The target was tetratricopeptide repeat protein 26 from Strongyloidea, possibly a single domain of it.

Target sequence: MLSRLRPAKKKQQVVTRPRTDQQIPDLAEFLLKRDYAAAISLLEFKQKNGEKNEITDLWLGHCYFRSGDYKKSLDVYEEMRNNGSENPDLPVFLGICYFYLGMYEDAKNAAENTERTPLQNRLLFHVSHKLGEEKRLMAHHQLLGVKLAFQK

Starting binder sequence: QEKEEKEEAEIFKKLIKKLLEKAKKMNDENGLLIAQLAQVALRNPSKMEKALKLIEKIFEGEESEKSEEEKKKYFSKAMMILKDEEFEEEEEEQ

The predicted pose of the binder on its target:
């Protein structure tokens, strides 16, 4: 080959190179646009085609959460945990999903056993508040029932 | 004092937009993270400083060839910032 760098004059039919038609450029565009449905479709396609790993799992869980499907987000993170992920942030991600699904004891249990971070503290504060509301409500109903029984 | 705060915010917004443009040209995992962090910085004043500092460290890691362990650390920190923002945004309706 000539040492002269020859511009690729290939009739402008640019080969679909990994860089422009690859999943990274498309995912970035979808995330920037907040098009989580498209991002999810792309991520799931990538995972079916051999790119199932912690990075695509974390993005998929993020996108499901941002789209409001907290159950599917939870499923992604639970699968990561069950497959042995050592990601130190995974417990807080699980806890947040449990919280938004109304599973406050599970949220507490998931987040309690991790390092204390500002996000963990915020989550546990809200979880404790929700559990306290439930306890106070149940105690009120029980007290009311006792008062009615004694009112004879 | 209020005028100085507004001028500082506009300077930061310009910086963040330049970082977002640079991140778009990177076409890799770091570019994706920087773009997401830049958007957090633009829309969330309370997280702007943390996001910008992490963006800066990601760029430094690219130029100084930081270890793979340090790069994974930055990815994890970026995901924590994104999750923290998501949690804050969702709190208002629950």
């Amino acid at each position: 080959m000539l040492s002269r760098l020859r511009p690729a004059k290939k009739k402008q039919q640019v080969v679909t190179r990994p860089r422009t038609d690859q999943q990274i450029p498309d995912l970035a565009e979808f995330l920037l646009k907040r098009d989580y449905a498209a991002a999810i479709s792309l991520l799931e396609f990538k995972q079916k085609n051999g790119e199932k790993n912690e990075i695509t799992d974390l993005w998929l869980g993020h996108c499901y959460f941002r789209s409001g499907d907290y159950k599917k987000s939870l499923d992604v993170y639970e699968e990561m945990r069950n497959n042995g992920s050592e990601n130190p942030d995974l417990p807080v991600f699980l806890g947040i999903c449990y919280f938004y699904l109304g599973m406050y004891e599970d949220a507490k249990n998931a987040a309690e056993n991790t390092e204390r971070t500002p996000l963990q503290n915020r989550l546990l504060f809200h979880v404790s508040h929700k559990l306290g509301e439930e306890k106070r409500l149940m105690a009120h109903h029980q007290l009311l029932g006792v008062k009615l029984a004694f009112q004879k | 004092q209020e005028k100085e705060e507004k001028e500082e915010a506009e300077i930061f917004k310009k910086l963040i937009k330049k970082l977002l443009e640079k991140a778009k040209k990177m076409n890799d995992e770091n570019g994706l993270l920087i773009a997401q962090l830049a958007q957090v910085a633009l829309r969330n004043p309370s997280k702007m400083e943390k996001a910008l500092k992490l963006i800066e460290k990601i760029f430094e890691g690219e130029e100084s060839e930081k270890s793979e362990e340090e790069k994974k650390k930055y990815f994890s920190k970026a995901m924590m910032i994104l999750k923290d923002e998501e949690f804050e945004e969702e709190e208002e309706e629950q």

All structures and binding changes described here were predicted by a computational model, and none was observed experimentally.

When it came to the first candidate, F87D with E90W, predicted binding got worse. In the binder's fourth helix, Phe87 had lain against the target's Phe99, Tyr100, Leu119, Arg122, Leu123 and His126, while Glu90 had touched Tyr100. The candidate could not be placed reliably. A charged aspartate plausibly suited that largely nonpolar patch poorly, although the tryptophan may also have contributed.

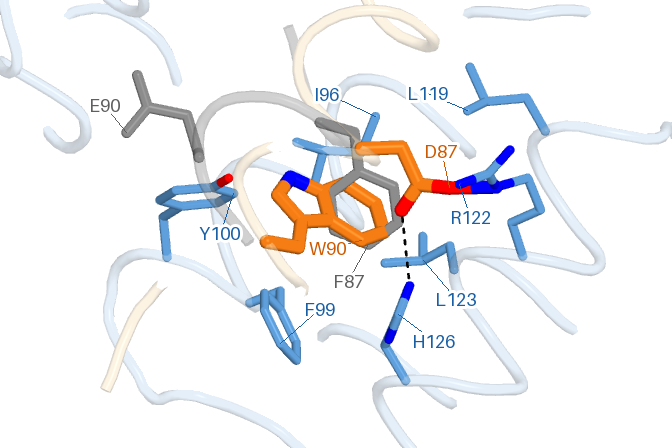
F87D and E90W near the target's Tyr100, Leu119 and His126, with old side chains gray, new ones orange and target residues blue. These views use one predicted model apiece and draw its polar contacts as dashes; only those that persist from model to model count as bonds in the text.

Against the parent, still the starting design, the L32F, Q36Y, E86W candidate lost on predicted affinity. The binder's second helix had set Leu32 against the target's Leu27, Ala28, Leu31 and Trp59, and Gln36 against Leu31 and Trp59. Binder Glu86 had rested on target Phe65 and Arg66. The added rings may have crowded the interface, but the pose was too uncertain to tell.

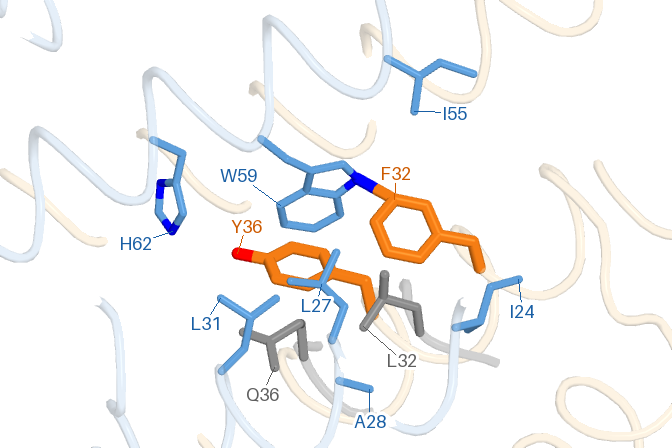
L32F and Q36Y with the target's Leu27, Leu31, Trp59 and His62.

With L33D and E85K introduced, computed affinity fell. Binder Leu33 had contacted target Trp59, and binder Glu85 had grazed target Arg66. No dependable pose emerged. Placing a charge against a tryptophan, or a lysine near an arginine, could each have been costly.

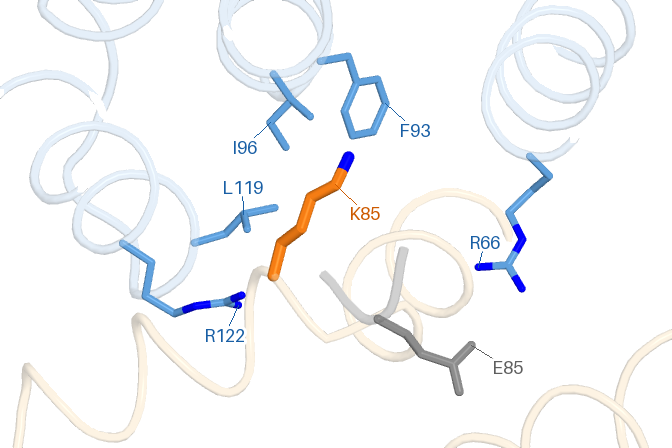
E85K, laid onto the earlier design's pose, near the target's Arg66.

The model estimated that Q39L with E91I left binding about the same. Binder Gln39 had hydrogen-bonded to the backbone of target Leu32, which the new leucine only brushed. Position 91 lost its salt bridge to target Arg122 and its hydrogen bond to His126. A new salt bridge between binder Lys24 and target Glu29 may have compensated. The parent was retained.

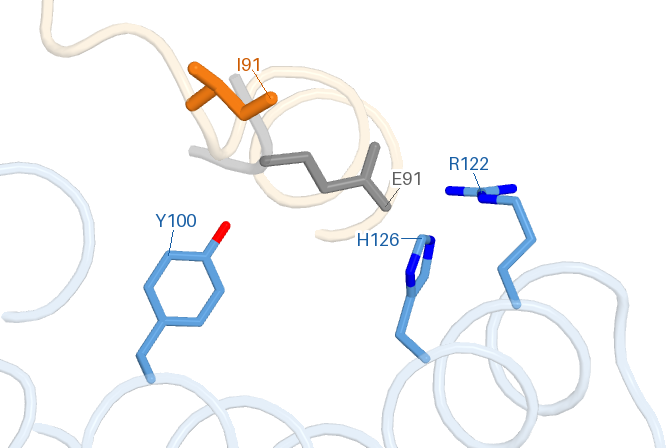
E91I beside the target's Tyr100, Arg122 and His126.

The E29T, L32M, F75R candidate was dropped, being predicted to bind worse. Binder Phe75, in the fourth helix, had covered the target's Ile55, Leu58 and Trp59. Binder Leu32 had shared Trp59, and Glu29 had sat at the edge of that patch. Arginine seemed a poor match for such a greasy surface, but the edits came together and gave no trustworthy pose.

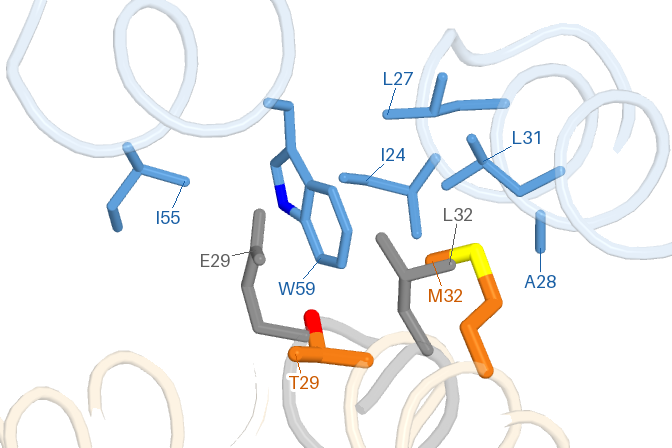
L32M and E29T, laid onto the earlier design's pose, by the target's Leu27, Ile55 and Trp59.

For Q36E with R43Y, the prediction was weaker binding. Binder Arg43 had sat near the target's like-charged Arg34 and Arg66, so replacing it should have eased repulsion. However, Q36E put a charge where glutamine had met target Leu31 and Trp59. With the binder's placement unresolved, neither effect could be confirmed.

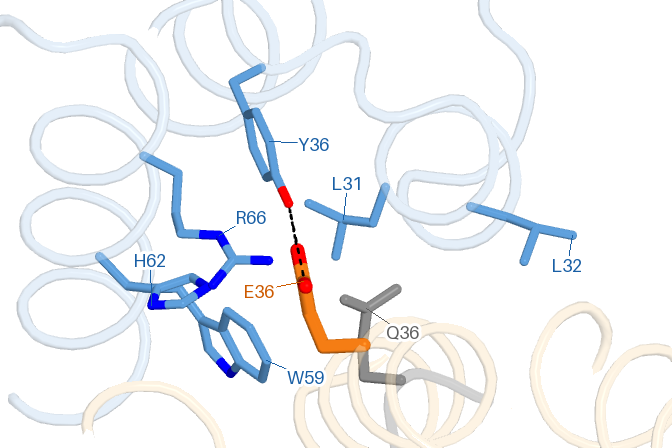
Q36E among the target's Leu31, Trp59, His62 and Arg66.

As for F87L with E90D, modelled binding got worse. Both edits shrank binder side chains that had reached target Tyr100, and the first also removed the ring lying against Leu119, Leu123 and His126. The pose was doubtful, so the loss could not be assigned to either edit.

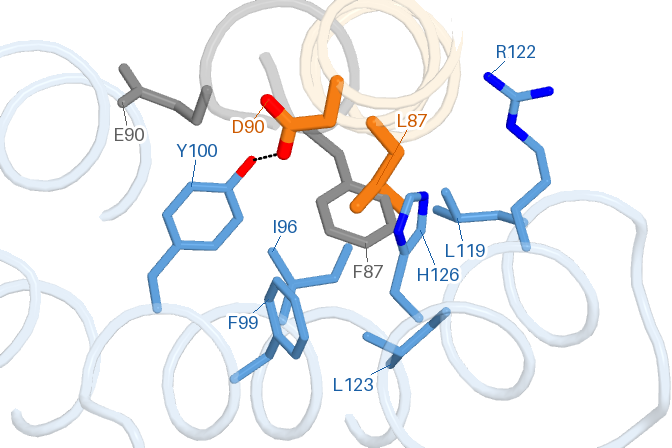
F87L and E90D facing the target's Tyr100, Leu119, Leu123 and His126.

Compared with the parent, the Q36Y, E88Q candidate tied on predicted affinity. The binder's new Tyr36 kept the contacts with target Leu31 and Trp59 and also reached His62. Position 88 still only skimmed target Arg122, and binder Arg43 was no longer close to target Arg66. A ring evidently fitted at position 36, suggesting that Q36Y alone had not caused the earlier loss. Neither edit was kept.

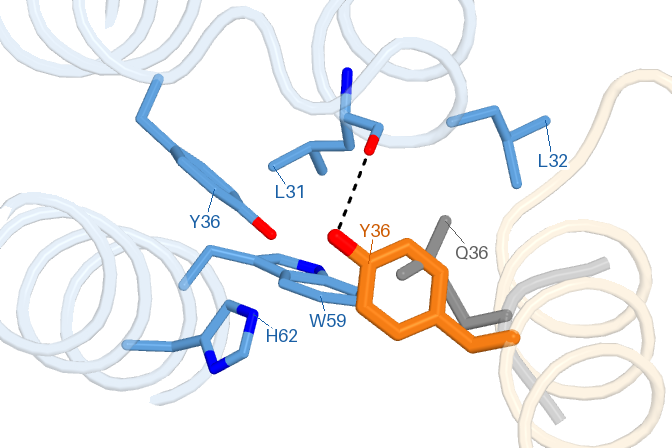
Q36Y with the target's Leu31, Trp59 and His62.

With A35G, Q39H and E89N introduced, computed affinity held steady, and the parent stayed. Binder His39 leaned on target Leu32 without glutamine's backbone hydrogen bond. Binder position 35 lost a faint contact with that leucine, and position 89 lost faint ones with target Arg34 and Arg66. The hydrogen bond from position 39 again appeared dispensable.

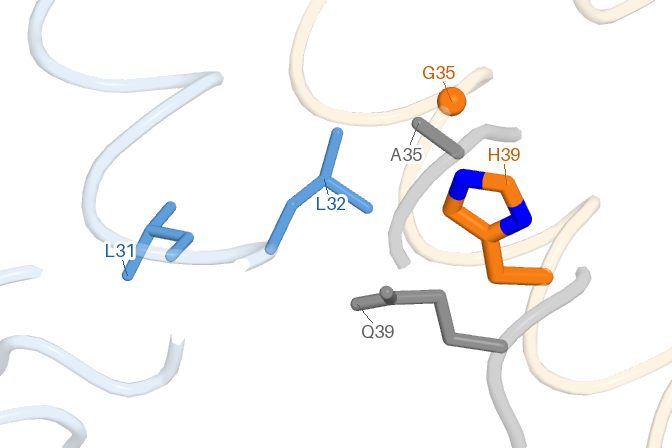
Q39H and A35G next to the target's Leu31 and Leu32.

The model estimated that D84M, E86R and E89L together diminished binding. Binder Asp84 had formed a salt bridge with target Arg122, Glu86 had lain against target Arg66, and Glu89 had been near Arg34 and Arg66. No reliable pose was found. Removing acids and adding a positive charge opposite these arginines was a likely cause.

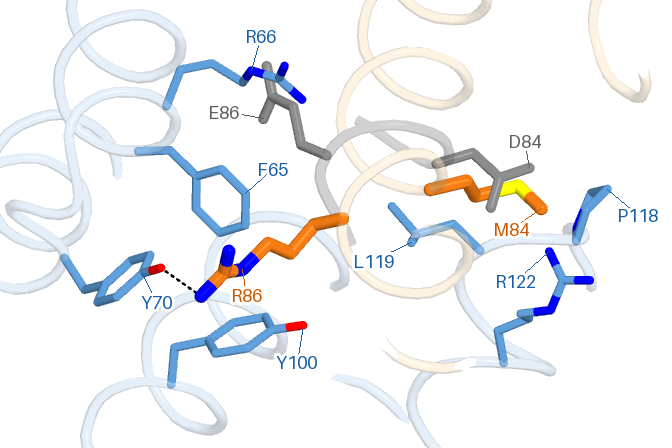
E86R and D84M near the target's Phe65, Arg66, Leu119 and Arg122.

The S76T, M80R candidate was a keeper, predicted to bind better, and it became the parent. In the binder's fourth helix, Met80 had touched the target's Asp89, Phe93 and Leu119. Arg80 gave up the nonpolar partners but formed a salt bridge with Asp89. Ser76 had hydrogen-bonded to that aspartate, whereas Thr76 only grazed it and target Asn87. The charge pair probably drove the gain, though it was not tested alone.

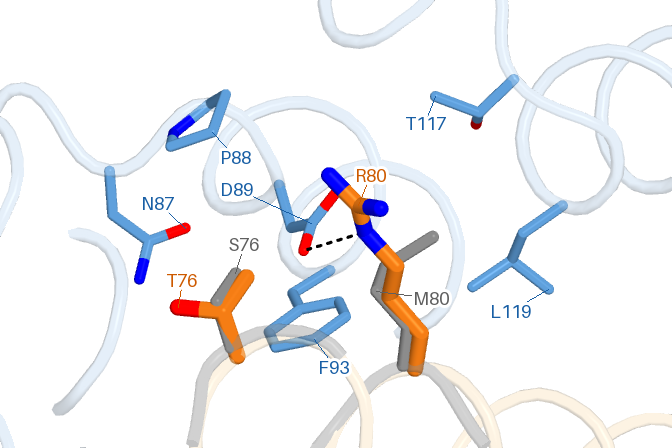
M80R and S76T around the target's Asn87, Asp89 and Phe93.

For E8Y, K25G and E86A, the prediction was much stronger binding, and all were carried into the new parent. Binder positions 8 and 25, in the first helix, had no lasting target contact before or after. Ala86 stayed against target Phe65 and Arg66 but lost a hydrogen bond that Glu86 had made to His62 in the parent.

Elsewhere, binder Glu89 gained a salt bridge to target Arg34, and binder Thr76 settled on target Pro88. Binder Leu20 left target Leu32, and binder Leu82 left target His62. A small side chain at 86 may have let the helix seat better, but the contacts did not explain so large a gain.

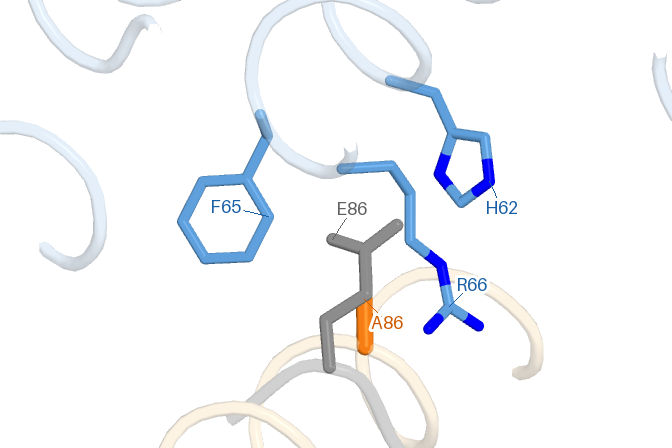
E86A with the target's His62, Phe65 and Arg66.

When it came to L32Y, Q39L and L82E, predicted binding got far worse, and the pose shifted. Binder Tyr32 hydrogen-bonded to target Lys46 and kept Leu27 and Trp59, but lost Ala28 and Leu31. Binder Leu39 touched target Leu31 as well as Leu32. Binder position 82 traded its nonpolar contact with target Trp59 for a hydrogen bond to His62 and a salt bridge to Arg66. The new polar bonds apparently could not repay the disturbed packing.

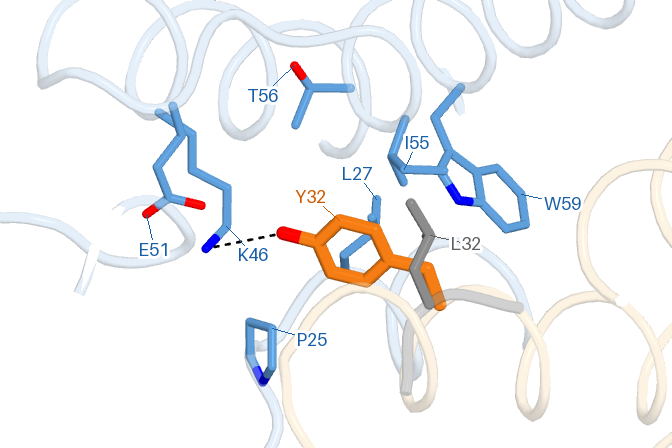
L32Y near the target's Leu27, Lys46 and Trp59, with the old binder laid onto the new pose.

Against the parent, the L33F, R80L, E89W candidate lost heavily on predicted affinity and could not be positioned with any certainty. Binder Arg80 had paired with target Asp89, and binder Glu89 with target Arg34 and Arg66. Neither replacement could form those salt bridges, which offered a likely explanation. L33F also added bulk where leucine had met target Trp59.

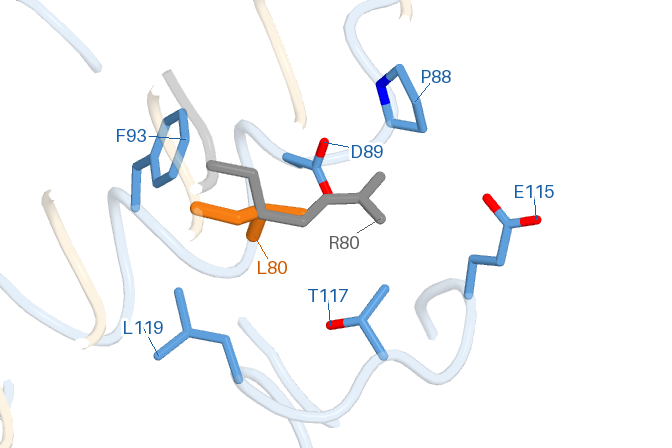
R80L by the target's Asp89, Phe93 and Leu119.

With R43Y, D84N and E88Q introduced, computed affinity fell sharply. Binder Tyr43 removed the repulsion from the target's arginines but hardly reached Arg34. Binder Asn84 still touched target Leu119 and hydrogen-bonded to Arg122, but the salt bridge was gone. Position 88 remained marginal. Binder Lys83 gained contact with target Leu119, and binder Glu85 paired with target Arg34. Since E88Q had been tolerated earlier, suspicion fell on the lost charge at 84 or on Tyr43, present in an earlier losing candidate too.

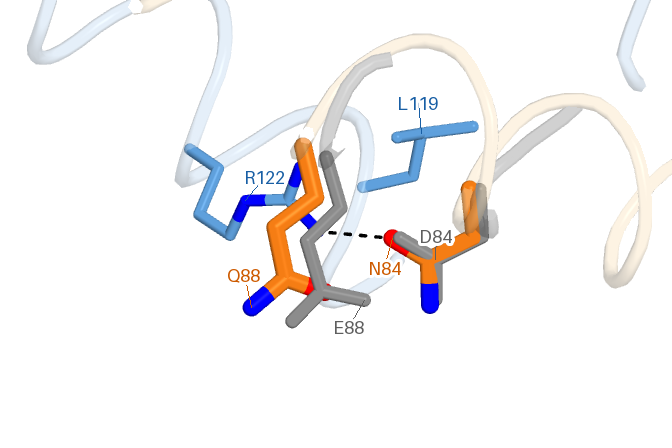
D84N and E88Q beside the target's Leu119 and Arg122.

The model estimated that L32F with F75Y greatly diminished binding. Binder Phe32 retained target Leu27 and Trp59 but lost Ala28 and Leu31. Binder Tyr75 kept only target Ile55, losing Leu58 and Trp59. Both edits looked conservative, yet this hydrophobic patch seemed to have little room for a larger side chain or an added hydroxyl.

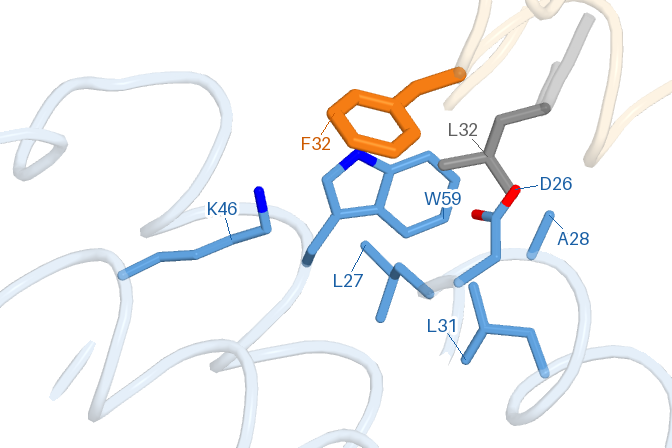
L32F among the target's Leu27, Ala28, Leu31 and Trp59.

The N30E, L32A, F87L candidate brought neither gain nor loss in predicted binding and was not kept. Binder position 30 stayed clear of the target. Binder Ala32 held only target Leu27 and Trp59, while Leu87 held Ile96, Tyr100 and Arg122 but lost Leu119, Leu123 and His126. New contacts may have compensated, including binder Leu20 on target Leu32 and a hydrogen bond from binder Asp28 to the backbone of target Asp26. Ala32 lost the same partners as Phe32 had, so those losses alone probably did not explain the earlier drop.

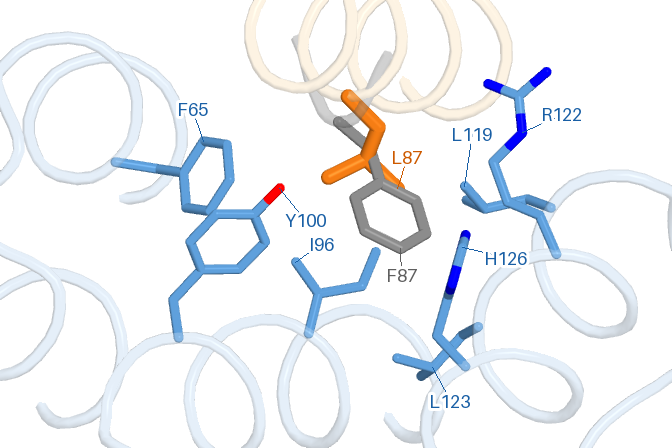
F87L with the target's Ile96, Tyr100, Leu119 and Arg122.

The best design overall carried E8Y, K25G, S76T, M80R and E86A. It was predicted to bind far better than the start, with a confidently modelled interface.

Final binder sequence: QEKEEKEYAEIFKKLIKKLLEKAKGMNDENGLLIAQLAQVALRNPSKMEKALKLIEKIFEGEESEKSEEEKKKYFTKAMRILKDEAFEEEEEEQ

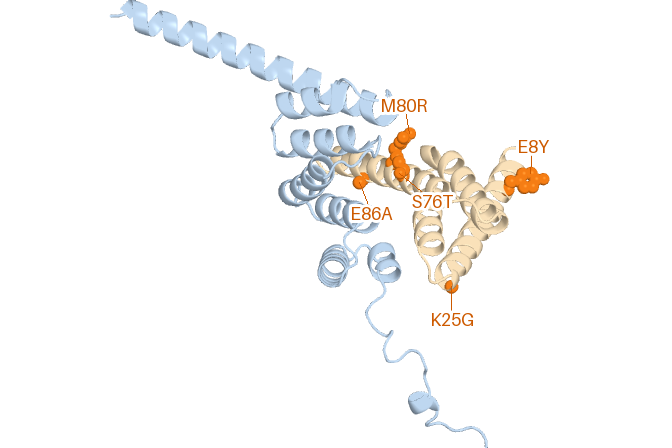
The whole final complex, with the target pale blue, the binder pale orange and side chains that differ from the start as orange spheres.

The predictions favored a binder that covered the target's Trp59 and its nonpolar neighbors with Leu32, Leu33, Phe75, Met79 and Leu82. Binder position 87 suited a hydrophobic side chain against target Ile96 and Tyr100, with phenylalanine reaching furthest and leucine tolerated in one combination. Alanine served well at binder position 86, while positions 39 and 88 appeared permissive.

Around this packing, the predictions favored complementary charges: binder Arg80 for target Asp89, binder Asp84 for target Arg122, and binder Glu85 and Glu89 for the target's Arg34 and Arg66 patch. They disfavored candidates with aromatic rings at binder position 32, charges in place of its hydrophobic contacts, a neutral residue at 84, or positive residues at 85 or 86. Because every candidate combined edits, each of these preferences remained an inference.